# Substitutions in a minibinder against a Streptomyces substrate-binding protein

The starting design was an 83-residue minibinder, modelled with an N-terminal loop and two helices lying against its target, a BMP family ABC transporter substrate-binding protein from an unclassified Streptomyces.

Target sequence: MVVHRRGEARPPPDPRARQYKEFDACLLTDEKGIAQGTLAASVWQGMQKASLETRARVSYVPVMGPQSVANVRPFFNSLIQRQCDVVVAVGAPQTQVTRADAGQHAKVRFVVVDGGSAEKAGKAEKAKEAGNVTVAQPGEELEATVADVIRHAVRTSGM

Starting design: ELFFEEQFDDPEDEKEFKREQKKYKKKSKKQLKKFKKELSKEEDAEEAERKQYRFYAKDHRKYLRFLRKMYRKYQRKKRERQQ

This is the structural model for those sequences.
Amino acid sequence: MVVHRRGEARPPPDPRARQYKEFDACLLTDEKGIAQGTLAASVWQGMQKASLETRARVSYVPVMGPQSVANVRPFFNSLIQRQCDVVVAVGAPQTQVTRADAGQHAKVRFVVVDGGSAEKAGKAEKAKEAGNVTVAQPGEELEATVADVIRHAVRTSGM
Amino acid sequence: ELFFEEQFDDPEDEKEFKREQKKYKKKSKKQLKKFKKELSKEEDAEEAERKQYRFYAKDHRKYLRFLRKMYRKYQRKKRERQQ
Repeated sequence: MVVHRRGEARPPPDPRARQYKEFDACLLTDEKGIAQGTLAASVWQGMQKASLETRARVSYVPVMGPQSVANVRPFFNSLIQRQCDVVVAVGAPQTQVTRADAGQHAKVRFVVVDGGSAEKAGKAEKAKEAGNVTVAQPGEELEATVADVIRHAVRTSGM
Repeated sequence: ELFFEEQFDDPEDEKEFKREQKKYKKKSKKQLKKFKKELSKEEDAEEAERKQYRFYAKDHRKYLRFLRKMYRKYQRKKRERQQ
């Protein structure tokens, strides 16, 4: 039972505690999740910053079990099934699965961190990812890059 | 490593998995839509984070149980074909 006793006006909610948008940014990690000291922890900080600024919802999914492409795929699929608007992948098999499948999900914005090798023997490599993939490099700018991608994606979704 | 349809040795098993996966996705999508609407009404950031954690943890466990169930079914069918 919800008990609501009102003889007095409720204070307005804090502007920073506003309702969340129906926009989800999701992080796919290895079994360490967002543990301190990991690359995923830095990514998570950028996602939280963007959430604070935009009211996008953020969540993460650690891949449990073998860190192989085959085992990562059902975790990646679960993010698609939960209709994440942005998927950020951290880890070699995580980024590999994401790159392989991103073209099938044109409405989703993908960020791959520590992106796979781009060495191409003798040809114009696909250094340019699919139009819905952003490659982010580890380093001092990683948090800002992740936050910027999410902020931009939220703005363009407001159409 | 054995949850993917590309691991099937019988096209009928792959078709069945895709049918079951489609059913699962439809149910999950309906539950997810209701949850996201509820979550958007939450004004408290900490409560919203707790609700997300609880819902997605449960949803993920259900998805993994579904995949394990399908994997066990496929392995049983494979063994029966070899006997």

All structures were predicted, and every effect on binding was a computational judgment of the modelled interface, not a measurement.

On binder helix 1, Leu32 rested against target Arg82 and Gln83, Lys36 formed a salt bridge with target Asp24, and Leu39 and Ser40 met target Arg57. Binder helix 2 ran from target Tyr20, past a strand, to the helical stretch between target Pro74 and Arg82. Each variant was compared with its parent, the best design at that point.

## 1. A45I and H60N

Both substitutions fell in binder helix 2, where Ala45 grazed target Tyr20 and His60 lay against target Phe75. The prediction flagged a possible affinity loss, and the parent was kept. The variant could not be placed reliably, and neither substitution could be singled out.

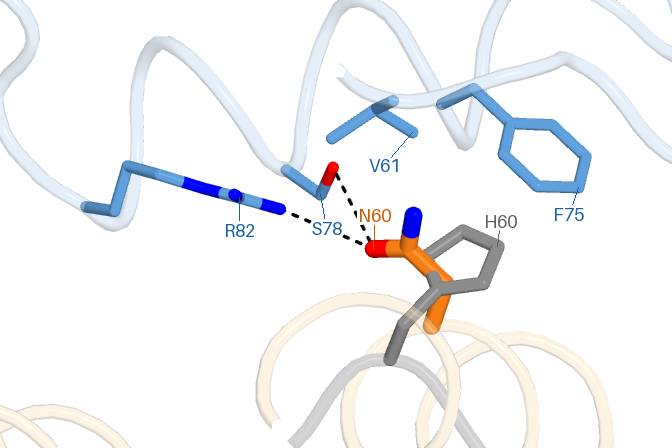
H60N near target Phe75 and Ser78, with the old side chain gray, the new one orange and target residues blue. Only one of the repeated predictions is pictured each time, with dashes for its possible hydrogen bonds; some don't hold up in repeat predictions, and the text doesn't count them.

## 2. Q52V

Binder Gln52 leaned on target Arg57 and hydrogen-bonded to the backbone of target Val58. Predicted affinity was greatly diminished versus the parent, so Gln52 stayed. No dependable pose emerged, but valine is short, nonpolar and less suited to a helix, any of which could have mattered.

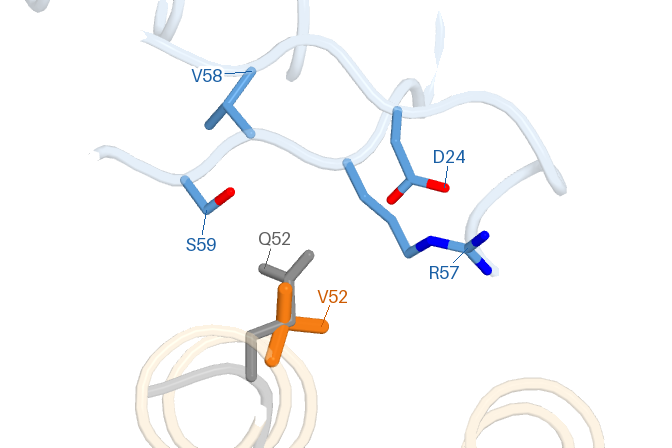
Q52V laid onto the parent's pose, beside target Arg57, Val58 and Ser59.

## 3. Y56D

Binder Tyr56 rested against target Arg82. Applied to this binder, Y56D was predicted to be highly detrimental to binding and was dropped. The variant had no reliable pose. A negative charge might seem to suit arginine, but aspartate probably could not replace the ring's reach and broad surface.

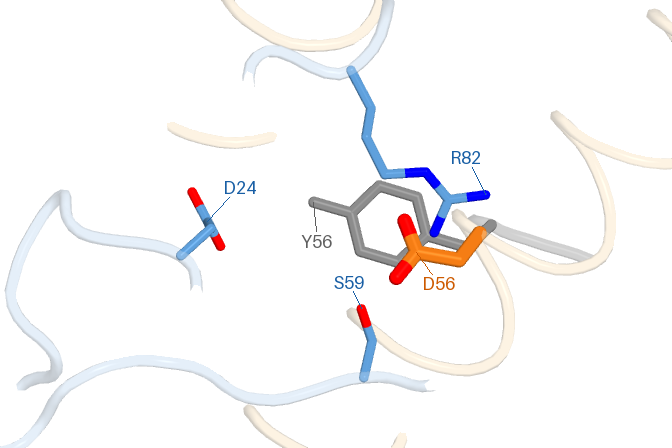
Y56D laid onto the parent's pose, with target Asp24, Ser59 and Arg82.

## 4. F4L and Y56F

Phe4, in the binder's loop, touched target Ala70 and Asn71, while binder Tyr56 met target Arg82. The variant underperformed the parent by a wide margin in the prediction and was set aside. Its placement was uncertain, and this comparison could not separate the loss of a ring at position 4 from that of a hydroxyl at 56.

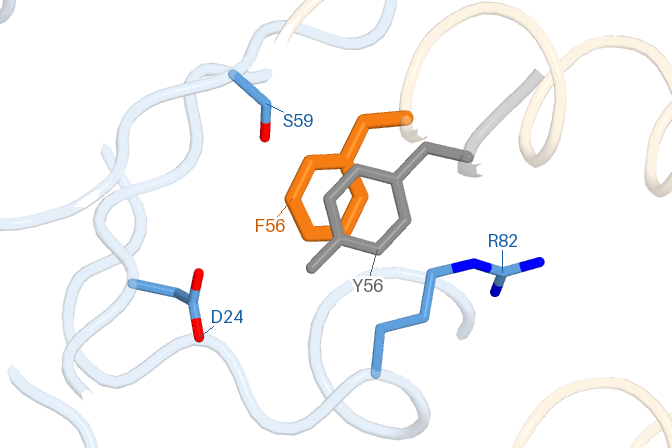
Y56F among target Asp24, Ser59 and Arg82.

## 5. F4D and L32F

Binder Phe4, next to target Ala70 and Asn71, was changed along with binder Leu32, next to target Arg82 and Gln83. In terms of predicted binding, this was a step backward, and the parent stood. With no trustworthy pose, lost loop packing and crowding at position 32 both remained possible causes.

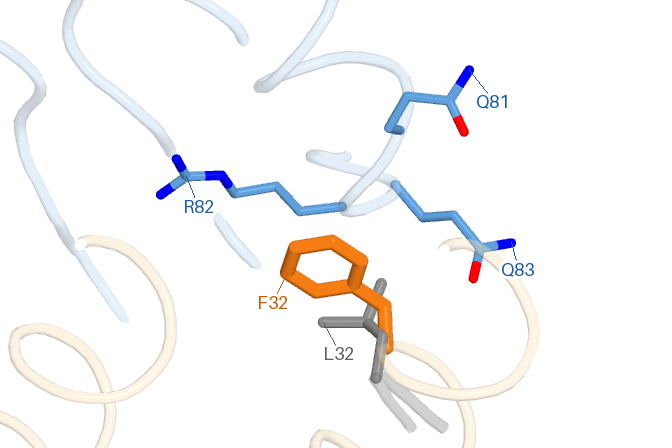
L32F beside target Gln81, Arg82 and Gln83.

## 6. H60F

Binder His60 sat against target Phe75. With H60F, predicted binding went up, and the variant became the parent. Phe60 kept that contact and also reached target Ser78. A nonpolar ring probably suited its aromatic neighbour better than the polar imidazole had.

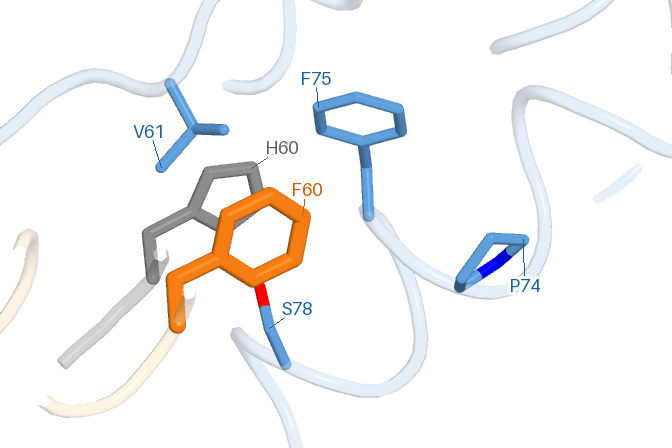
H60F with target Val61, Pro74, Phe75 and Ser78.

## 7. F3D and K25E

Neither binder Phe3 nor Lys25 held a steady contact in this parent, though Lys25 had met target Gln81 in the starting model. The pair was flagged for a possible gain in computed affinity and carried forward. Asp3 settled against target Ala70, and Glu25 brushed target Gln81. These modest contacts explained little. Reducing the binder's positive charge near an arginine-rich site may have helped, but the credit could not be divided.

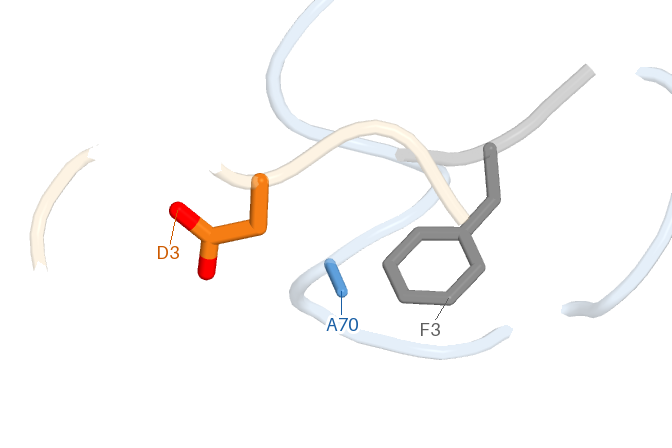
F3D near target Ala70, with the old binder laid onto the new pose.

## 8. K36R

Binder Lys36 paired with target Asp24 and hydrogen-bonded to the backbone of target Arg82 and Gln83, while its own backbone bonded to target Arg57. Modelled affinity fell far below the parent's, so lysine was retained. Arg36 preserved the salt bridge and side-chain hydrogen bonds but lost the bond to target Arg57, whose like charge remained close. The bulkier guanidinium may have fitted poorly, although the contacts hardly explained so large a loss.

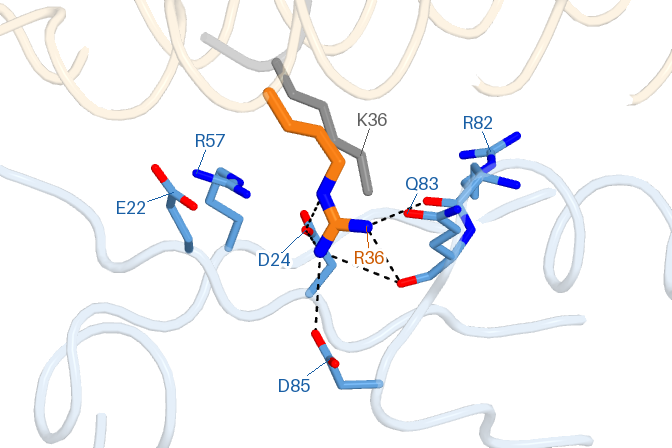
K36R among target Asp24, Arg57, Arg82 and Gln83.

## 9. E1M and Y56E

Binder Glu1 only skimmed target Pro66 and Asn71, whereas Tyr56 lay on target Arg82. Together, the substitutions were predicted to be very harmful to binding and were discarded. No reliable pose was found. The resemblance to Y56D pointed to the missing ring, without excluding a part for E1M.

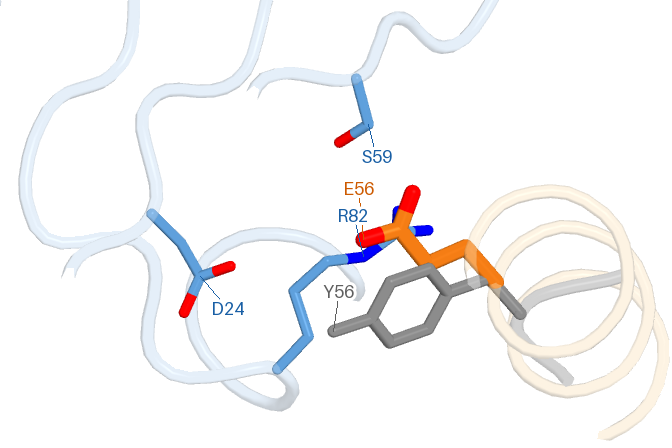
Y56E laid onto the parent's pose, near target Asp24, Ser59 and Arg82.

## 10. L32V

Binder Leu32 contacted target Arg82 and Gln83. The binder with L32V was predicted to outbind the parent and replaced it. Val32 touched only target Arg82, but the backbone of binder Lys29 gained a hydrogen bond to target Gln83, and binder Glu49 gained packing and a hydrogen bond with target Tyr20. The smaller side chain may have let the helices seat more closely.

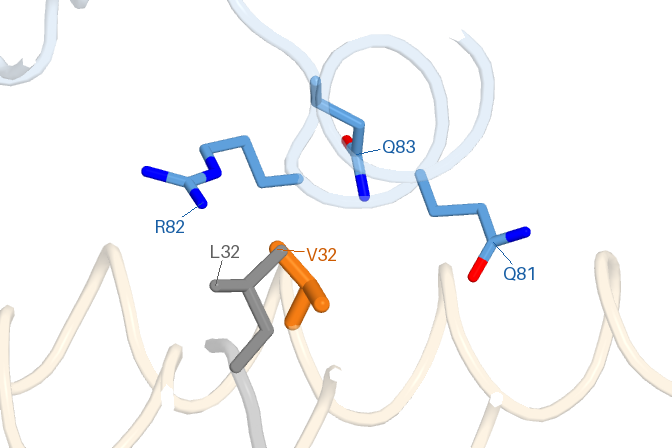
L32V facing target Gln81, Arg82 and Gln83.

## 11. Q7L

Gln7, in the binder's loop, had no lasting contact with the target. Computed binding went up with Q7L, which was adopted. Leu7 made no steady contact either, so the interface offered no explanation.

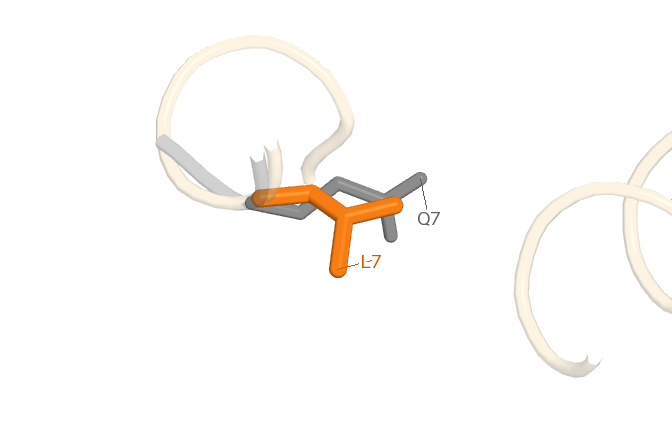
Q7L, with no target residue close enough to be drawn.

## 12. A45E

In this parent, binder Ala45 lay against Arg18 and Tyr20 in a target loop. A45E was flagged as possibly making no difference to predicted affinity, and alanine stayed. Glu45 still touched target Tyr20, while binder Glu43 took up the contact with target Arg18, suggesting that this edge of the interface could adjust.

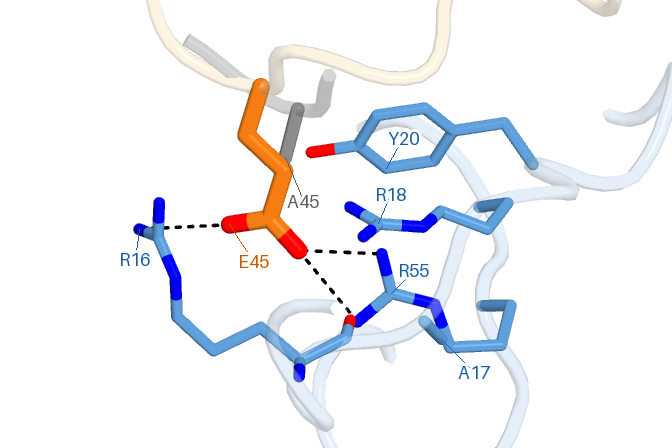
A45E near target Arg16, Arg18 and Tyr20.

## 13. V32L

Binder Val32, resting on target Arg82, was returned to leucine. Predicted affinity diminished versus the parent, so valine remained. Leu32 regained target Gln83 and binder Tyr63 hydrogen-bonded to target Gln81, but binder Lys29 lost its packing with target Gln81 and its backbone bond to target Gln83. Extra bulk at 32 again appeared to hinder the preceding helical turn.

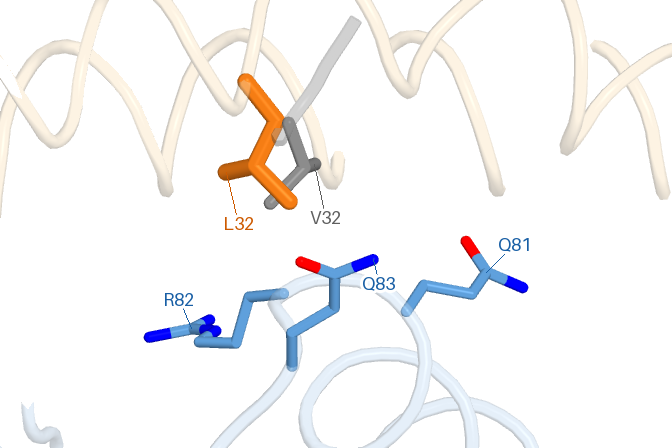
V32L next to target Gln81, Arg82 and Gln83.

## 14. E49V and F60Q

Binder Glu49 hydrogen-bonded to target Tyr20, and Phe60 covered target Phe75 and Ser78. The pair was predicted to be strongly detrimental to binding and was not kept. Val49 touched target Trp44 instead, while Gln60 stayed on target Phe75 and hydrogen-bonded to target Ser78. Binder Lys29 lost target Gln83, and binder Ala45 lost target Tyr20. The binder seemed to have shifted, which either substitution could have caused.

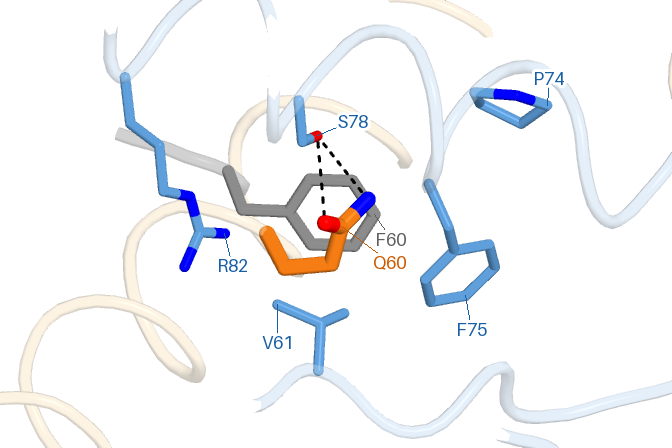
F60Q with target Phe75, Ser78 and Arg82.

## 15. Y63A

Binder Tyr63 spanned target Pro74, Asn77 and Gln81, hydrogen-bonding to the asparagine. For modelled binding, Y63A was a large step backward, and tyrosine was retained. Ala63 had no steady contact, presumably because a methyl group could not reach the target helix.

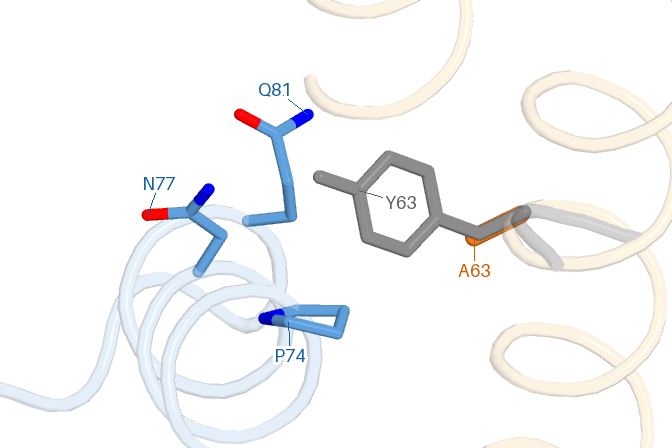
Y63A opposite target Pro74, Asn77 and Gln81.

## 16. S28N and L64M

Binder Ser28 made only glancing contact with target Gln81, as did binder Leu64 with target Pro74. Predicted binding rose, and both substitutions were carried forward. Asn28 hydrogen-bonded to target Gln81, and Met64 packed against target Pro74. Longer side chains plausibly closed small gaps, though neither was tested alone.

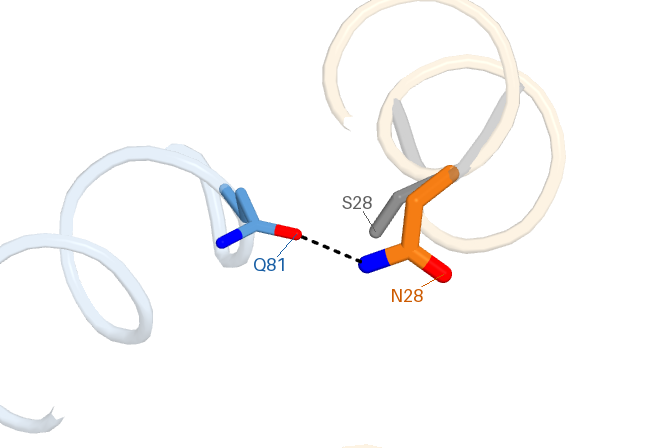
S28N beside target Gln81.

## 17. F60S

Binder Phe60 lay across target Phe75 and Ser78. The prediction flagged a possible affinity loss, and the parent was kept. Ser60 held no steady contact, and binder Tyr63 lost its hydrogen bond to target Asn77, although binder Gln52 regained its bond to the target Val58 backbone. Serine was probably too small to cover this patch.

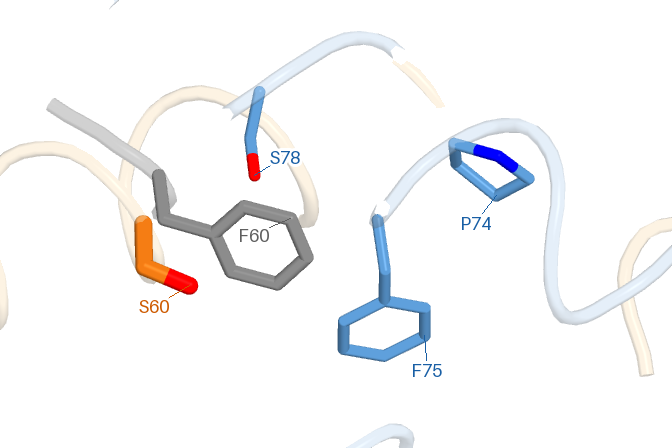
F60S near target Pro74, Phe75 and Ser78.

## 18. Y56F

Binder Tyr56, against target Arg82, lost only its hydroxyl. The variant roughly matched the parent in predicted binding and was not adopted. Phe56 kept the contact, although binder Asn28 lost its bond to target Gln81 and binder Lys29 its packing with target Ile80 and Gln81. The ring seemed to be what mattered. This cast suspicion on F4L in variant 4, though that parent differed.

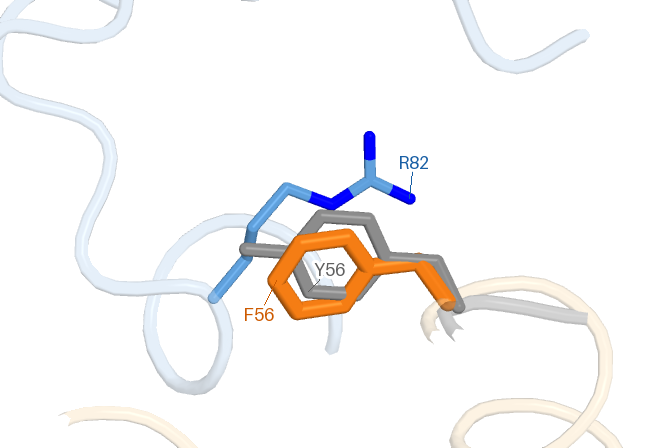
Y56F against target Arg82.

## The best design and what the target favors

Variant 16 was the best overall, ranking far above the start with a confidently predicted interface. It carried F3D, Q7L, K25E, S28N, L32V, H60F and L64M.

Final design: ELDFEELFDDPEDEKEFKREQKKYEKKNKKQVKKFKKELSKEEDAEEAERKQYRFYAKDFRKYMRFLRKMYRKYQRKKRERQQ

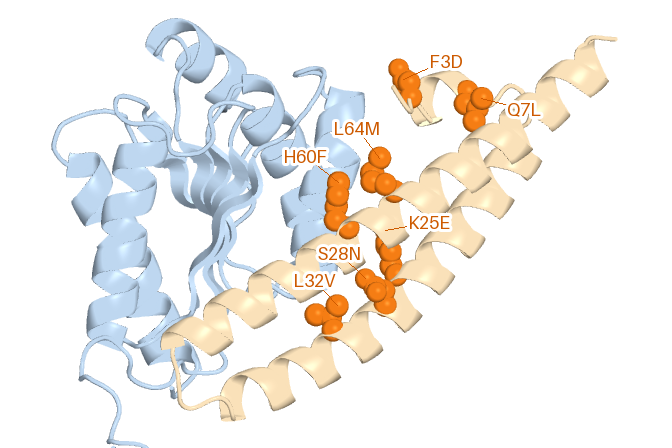
The final complex, with the target pale blue, the binder pale orange and side chains that differ from the start as orange spheres.

The predictions favored an aromatic face on binder helix 2: tyrosine or phenylalanine at 56 against target Arg82, phenylalanine at 60 over target Phe75 and Ser78, and tyrosine at 63 along target Pro74, Asn77 and Gln81. On helix 1, they preferred compact valine at 32 and lysine at 36, paired with target Asp24. Glutamine was much preferred to valine at binder position 52, although its contacts came and went.

Support for binder Asp3, Glu25, Asn28 and Met64, and for keeping Phe4 and Glu49, came only from paired substitutions, and the preference for Leu7 was unexplained. The predictions argued against acidic residues at binder position 56, small or polar ones at 60, truncation at 63, extra bulk at 32 and arginine at 36.